# Side-chain swaps in a minibinder against an HPt domain

The starting design was an 88-residue helical minibinder aimed at an HPt domain-containing protein from Gammaproteobacteria.

Target sequence: MANSAVTPTLDIQMLAHLEKTVGHEIIQFVIQQFLEYAPQQLQALQNSLKNSDLETLSQQAHQFKGESLQIGANQLGSLCDQLENFAEAGQLEAASAHLVKLEPEILRLKAALSQVNNDD

Starting binder: MSKLEKKEKKLIKLIKKLGKRLRKYGGPKLVLPLFYVVKSNEDDFDLLEEAIDEAFEELLKKIKPKDKKEVEKIKKEFKKKVKEVENE

The predicted pose of the binder on its target:
């Protein structure tokens, strides 16, 4: 389980390192693709949970976790990790209660990423 | 513009297209390592080939069997285009 202290929405130092390595254009492309597809990923998780398809739910949560951590979205990544763990443990009700946390965190992440982009 | 710079730009464009095409399978996660290899290791196509194989191997472990055929097709087409850039 992630640290009970507040995990940051966005690891700005990690993003700065990535930008130095691959360039601003590439990081903006990756961020854009992540944000454009995040609603569909959330809907896919909701559908898998609705269908009690915990194997698919775990796979989708694992994928979303990896994409989140890749861009420094550590809090969203932590939530996805916990969702993955509930799905793997067969804990359908816990997974359902936890899933509702994802959309608010996606919104906080969008706001944080917008602030970084405006600081071009 | 040097021949290496032209090849790099073509590879970046190809990797962007790959990321979009694989978006429902986690494309942004899959392609960032490829961007890193291209930007950090100019003209090392062997290293890029290894990175491509690793990215798709990881992806193929996690997707449903019905989707594997499409992902394998995408991999084959992408590797062909990368090889064409190498041979220019």
């Amino acid at each position: 389980m992630a640290n009970s202290a507040v995990t940051p929405t966005l690891d700005i130092q990690m993003l700065a390192h990535l930008e130095k390595t691959v360039g601003h254009e590439i990081i903006q492309f990756v961020i854009q693709q992540f944000l454009e597809y995040a609603p569909q990923q959330l809907q896919a998780l909701q559908n898998s949970l609705k269908n009690s398809d915990l194997e698919t739910l775990s796979q989708q949560a694992h994928q979303f976790k990896g994409e989140s951590l890749q861009i420094g979205a550590n809090q969203l990544g932590s939530l996805c990790d916990q969702l993955e763990n509930f799905a793997e443990a067969g804990q359908l009700e816990a997974a359902s209660a936890h899933l509702v946390k994802l959309e608010p965190e996606i919104l906080r992440l969008k706001a944080a990423l917008s602030q970084v982009n405006n600081d071009d | 513009m040097s021949k290496l710079e032209k090849k790099e730009k073509k590879l970046i464009k190809l990797i962007k297209k790959l990321g979009k095409r694989l978006r429902k399978y986690g494309g942004p996660k899959l392609v960032l390592p490829l961007f890193y290899v291209v930007k950090s290791n100019e003209d090392d196509f062997d290293l890029l080939e290894e990175a491509i194989d690793e990215a798709f191997e990881e992806l193929l472990k996690k997707i449903k069997p019905k989707d594997k055929k499409e992902v394998e097709k995408i991999k084959k087409e992408f590797k062909k285009k990368v090889k064409e850039v190498e041979n220019e």

All structures and binding changes described here were predicted by computer, and none was measured.

The binder laid its first two helices across a helical face of the target. From helix 1, I12, K16 and K20 covered target I26, F29 and Q33, and K16 formed a salt bridge with target E25. R23 reached target Q33, E36 and Y37. From helix 2, F35, Y36 and K39 met the target patch of T21, V22, I26 and F29, while P28, K29 and L32 gathered around target Q70. K64, in a loop, hydrogen-bonded to target T56.

Each mutant was built on and compared with the best design so far, called the template.

## Y36R

The predicted effect of Y36R was neutral. The tyrosine had rested on target T21 and V22, whereas arginine only grazed these and L18. Elsewhere, binder K62 settled against target H62. The aromatic ring appeared dispensable, but the template stayed unchanged.

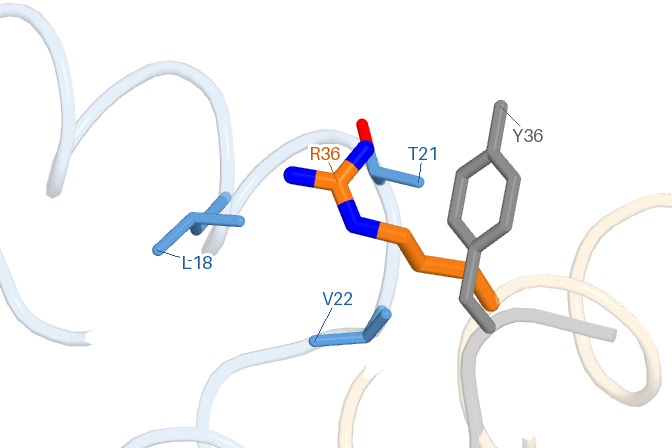
Y36R beside target L18, T21 and V22, with the old side chain gray, the new one orange and target residues blue. Each close-up shows one of several predicted models, with close polar atoms joined by dashes; the description keeps to bonds found in a majority of the models.

## I12A, K16R and K62G

Together, I12A, K16R and K62G had a negative predicted effect. Alanine scarcely reached target I26, arginine kept target F29 but lost the E25 salt bridge, and glycine removed a side chain that had made little contact. Binder F35 and K39 also lost packing on target F29 and I26, respectively, so thinner coverage of this hydrophobic patch may have contributed.

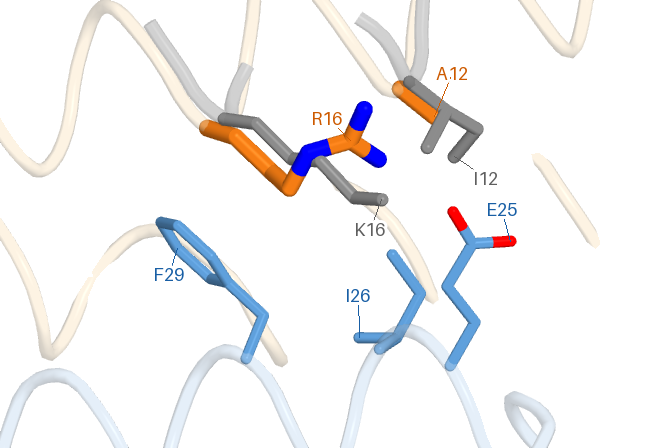
K16R and I12A near target E25, I26 and F29.

## K62I

K62I left predicted binding essentially unchanged. The lysine in helix 3 had brushed target Q59 and H62, and isoleucine lay against target Q63 instead. This peripheral position seemed not to need its charge, and the swap was not kept.

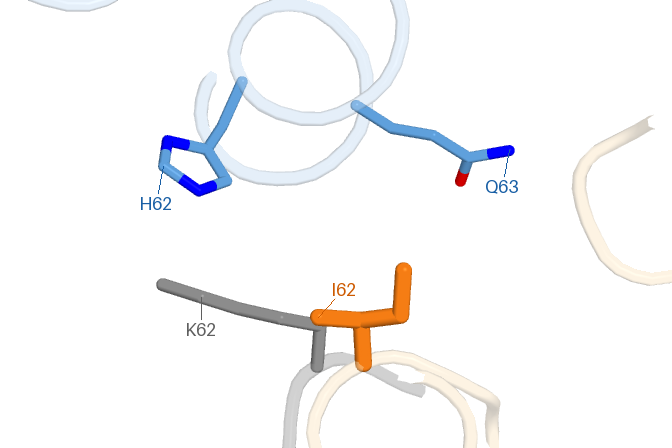
K62I near target H62 and Q63.

## K16R

On its own, K16R had a negative predicted effect. Arginine still lay on target F29 but lacked the salt bridge to target E25, despite retaining a positive charge. Its broad guanidinium group may have fitted this site less well than the small amino group of lysine.

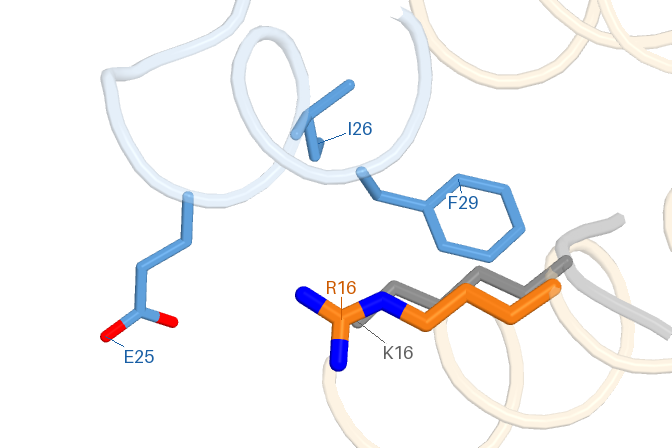
K16R beside target E25, I26 and F29.

## R23N

For R23N, the prediction was neutral. Asparagine preserved the hydrogen bond to target Q33 but gave up the salt bridge to E36 and the packing on Y37. Those longer-reaching contacts apparently added little in this template, which was retained.

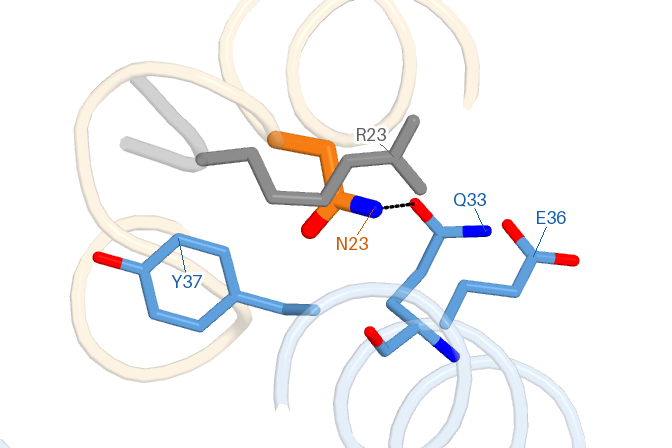
R23N with target Q33, E36 and Y37.

## K29N

K29N made no appreciable predicted difference. Lysine had lain across target G66 and Q70, with a backbone hydrogen bond to Q70. Asparagine bonded to the backbone of target E67 instead, and binder P28 gained contact with target Y37. The exchange seemed an even one and was not adopted.

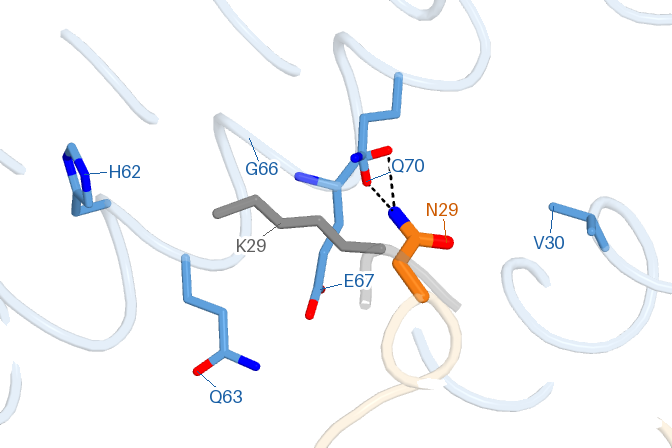
K29N near target G66, E67 and Q70.

## G26K

The predicted effect of G26K was negative. The loop glycine had only skimmed target Q63 and E67. Lysine gained a backbone hydrogen bond to target Q63, but binder K29 lost its packing on target G66. Glycine permits backbone angles that other residues resist, so replacing it may have disturbed the turn into helix 2.

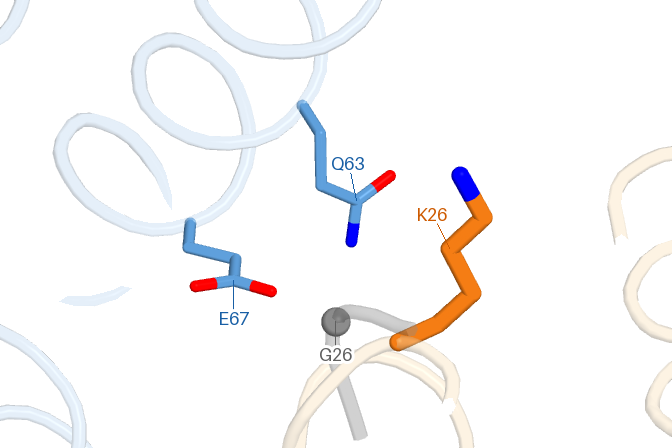
G26K beside target Q63 and E67.

## K16M

K16M was neutral in the predictions and was set aside. Methionine could not form the salt bridge, but it spread over target E25, I26 and F29. Since arginine had also lost that bridge and fared worse, the added packing of a slim, nonpolar chain plausibly compensated here.

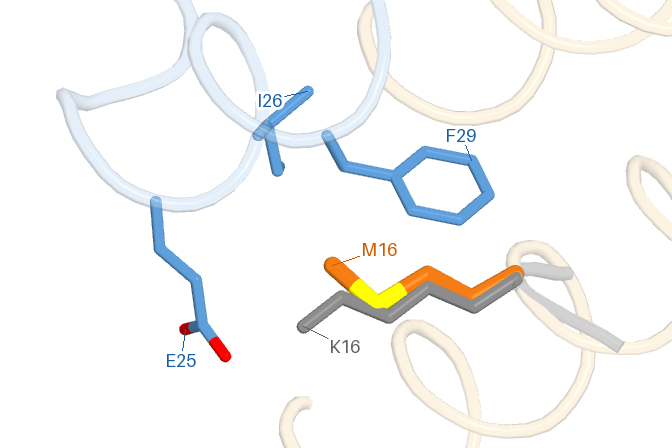
K16M against target E25, I26 and F29.

## F35M

F35M had a positive predicted effect and became the template. Phenylalanine had touched target I26 and F29, while methionine kept only I26. Along the same helix, binder L32 gained packing on target V30 and P28 on target E67. Binder R23 lost its hydrogen bond to target Q33 and formed a salt bridge with E67. Replacing a rigid ring with a flexible chain may have let helix 2 seat more comfortably.

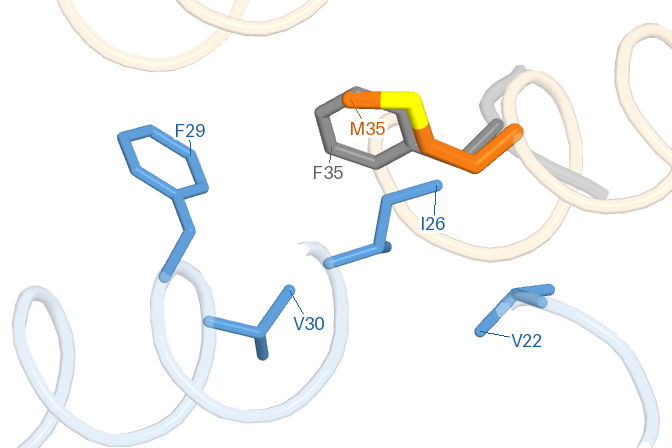
F35M among target V22, I26, F29 and V30.

## P28N, K29Y and M35I

Combining P28N, K29Y and M35I gave a negative predicted effect. Asparagine hydrogen-bonded to target Q63 and E67, tyrosine covered target Q63, G66 and E67, and isoleucine added target V22 to I26. However, the backbone hydrogen bond from position 29 to target Q70 disappeared, as did the packing of binder K20 on target F29. The new contacts apparently failed to compensate, though no single swap could be blamed.

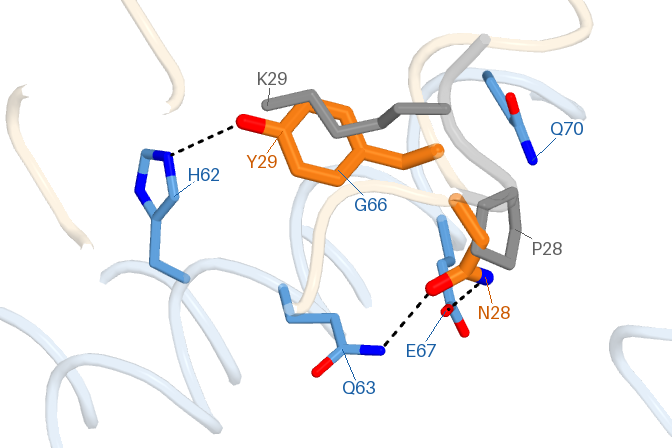
K29Y and P28N near target Q63, G66, E67 and Q70.

## G26Y, M35I and K62Q

The predicted effect of G26Y, M35I and K62Q was strongly negative. Tyrosine leaned on target Q63, isoleucine met target V22 and I26, and glutamine loosened the contact with target H62. Binder P28 lost target E67. These modest changes did not explain so large a drop, although the earlier G26K result made the loop glycine a suspect.

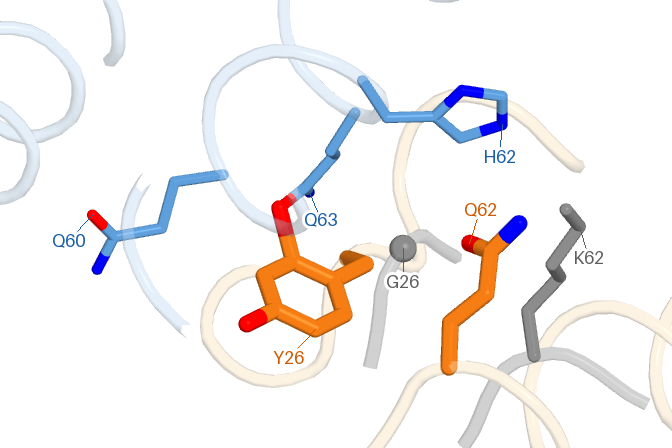
G26Y and K62Q beside target Q60, H62 and Q63.

## R23N, M35F and V85I

With R23N, M35F and V85I, the predicted effect was negative. Asparagine kept target Y37 but lost the E67 salt bridge, and position 85 in helix 4 made no lasting target contact with either residue. Phenylalanine touched target I26, F29 and V30, yet the packing of binder L32 on target V30 and P28 on target E67 vanished. The contacts that had arrived with methionine were thus undone.

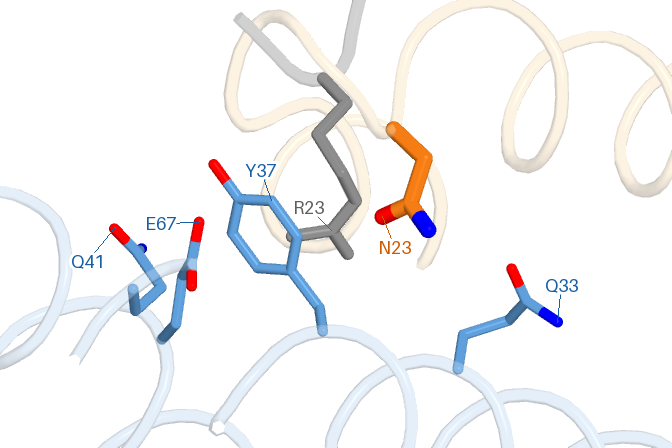
R23N near target Q33, Y37, Q41 and E67.

## P28Q, K29Q and K62Q

P28Q, K29Q and K62Q together had a positive predicted effect, and all three entered the template. Q28 lay against target Q33, whereas proline had met target E67. Q29 took up that E67 contact while preserving the packing on target G66 and the backbone hydrogen bond to Q70. Q62 only grazed the target. Long, neutral amides may have suited this polar surface, but their separate contributions were unresolved.

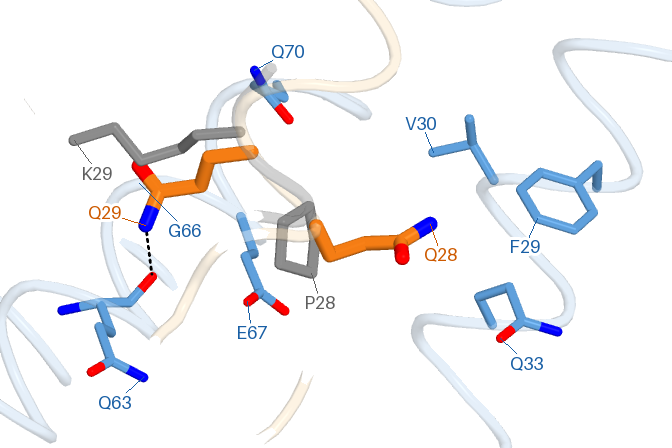
K29Q and P28Q with target Q33, G66, E67 and Q70.

## K16M, R23N and M35F

The mutant carrying K16M, R23N and M35F showed a negative predicted effect. M16 and F35 both made broader contact with the target around I26 and F29. N23 hydrogen-bonded to target Q33 and Y37 but gave up the E67 salt bridge, and binder K20 left target Q33. K16M and R23N had each been neutral on the starting design, which cast suspicion on phenylalanine, though the salt bridge might have mattered in this template.

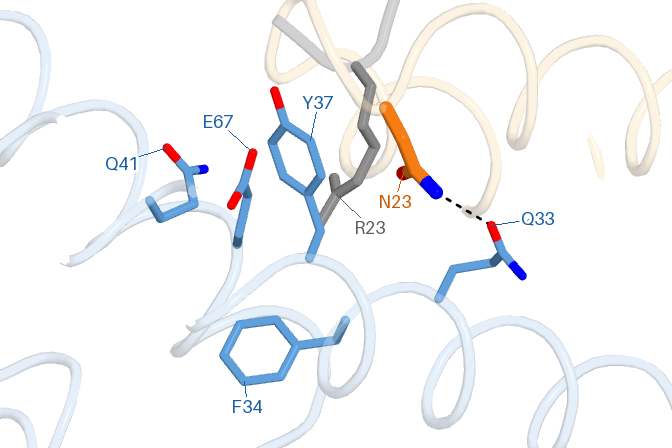
R23N near target Q33, Y37 and E67.

## Y25D, Q28T and L32T

A negative predicted effect followed from Y25D, Q28T and L32T. Position 25 remained marginal to the interface, and T28 kept target Q33 while adding a backbone hydrogen bond to Q70. T32, however, made only glancing contacts where leucine had sat on target V30 and Q70, and binder K39 lost target I26. A short, polar threonine may have left this partly hydrophobic site underfilled.

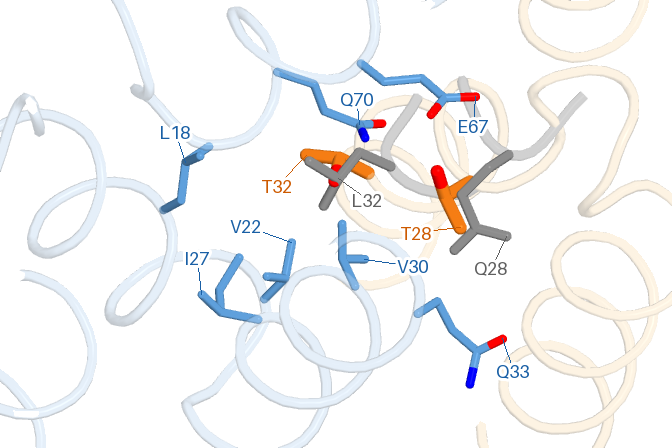
Q28T and L32T near target V30, Q33 and Q70.

## K20M, L32H and Q62Y

For K20M, L32H and Q62Y, the predicted effect was strongly negative. No reliable bound arrangement emerged, so the new contacts could not be read. In the template, K20 had covered target F29 and Q33, L32 had covered target V30 and Q70, and Q62 had been peripheral. A polar ring in place of leucine was one possible cause.

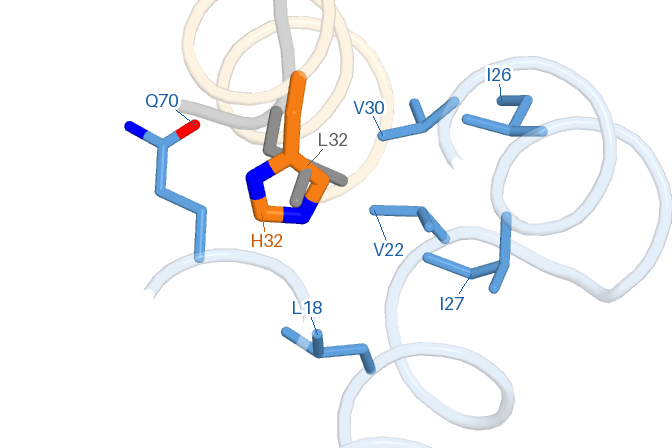
L32H with target V22, I26, V30 and Q70.

## K20N, P33A and M35W

K20N, P33A and M35W produced a large negative predicted effect. Asparagine hydrogen-bonded to target Q33 but left F29, alanine lost a faint contact with target Q70, and tryptophan spread across target E25, I26 and F29. Binder Q28 moved from target Q33 to V30, E67 and Q70, while Q29 lost its packing on target G66 and E67. Either the bulky indole or the loss of proline could have shifted helix 2.

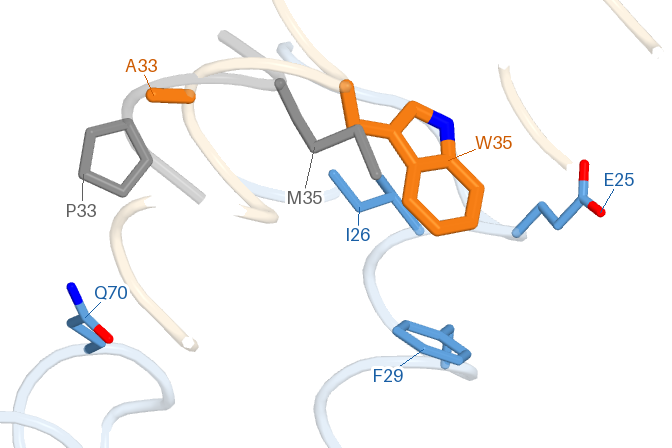
M35W and P33A near target E25, I26, F29 and Q70.

## K24L, V31I and P33S

The prediction for K24L, V31I and P33S was negative. Leucine gained contact with target Y37, but isoleucine lost valine's contact with target F29, and serine no longer brushed target Q70. Binder Q28 and Q29 rearranged as in the preceding mutant. Both mutants lacked P33, suggesting that this proline helped position the start of helix 2, though it was never swapped alone.

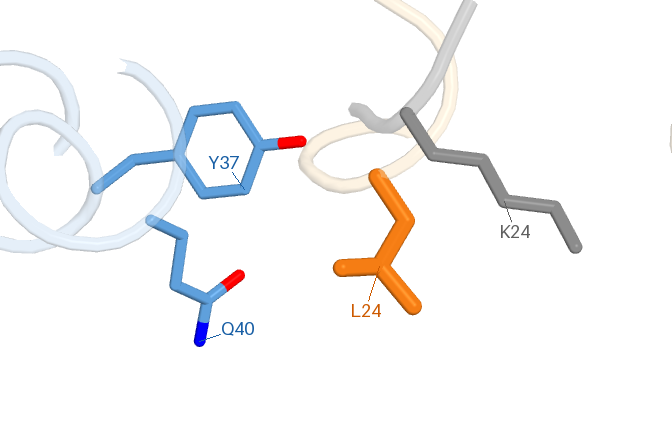
K24L beside target Y37 and Q40.

## What the predictions favored

The best design carried P28Q, K29Q, F35M and K62Q. Its modelled interface was confident, and its predicted binding was far better than that of the starting design.

Final binder: MSKLEKKEKKLIKLIKKLGKRLRKYGGQQLVLPLMYVVKSNEDDFDLLEEAIDEAFEELLKQIKPKDKKEVEKIKKEFKKKVKEVENE

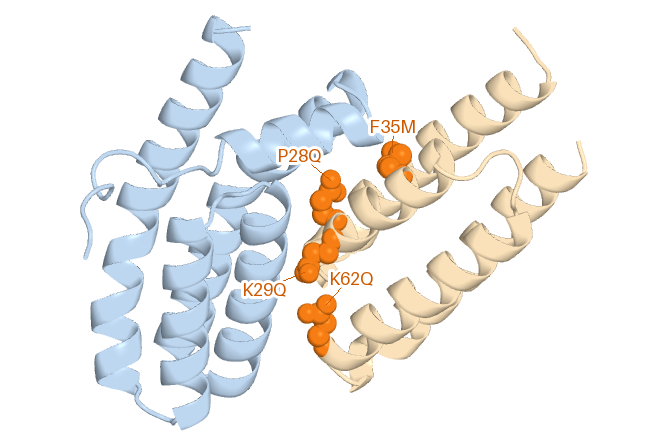
The final complex, with the target pale blue, the binder pale orange and side chains that differ from the start shown as orange spheres.

The predictions favored covering target V22, I26, F29 and V30 with aliphatic side chains: binder I12, V31, L32 and M35, helped by the long stems of K16, K20 and K39. The clearest single preference was methionine over phenylalanine at position 35. Position 16 accepted lysine or methionine, and position 36 tolerated arginine in place of tyrosine.

On the polar side, the favored design placed glutamines at 28 and 29 against target Q33, G66, E67 and Q70. R23 spanned target Y37 and E67, and K64 bonded to target T56. Position 62 appeared permissive.

The predictions argued against arginine at 16 and against replacing the binder's G26. With less certainty, because the swaps came in groups, they also disfavored isoleucine or tryptophan at 35, polar residues at 32, and the loss of K20 or P33. Extra contacts alone did not reliably help, and this target seemed to favor side chains that let helix 2 meet its hydrophobic and polar patches at once.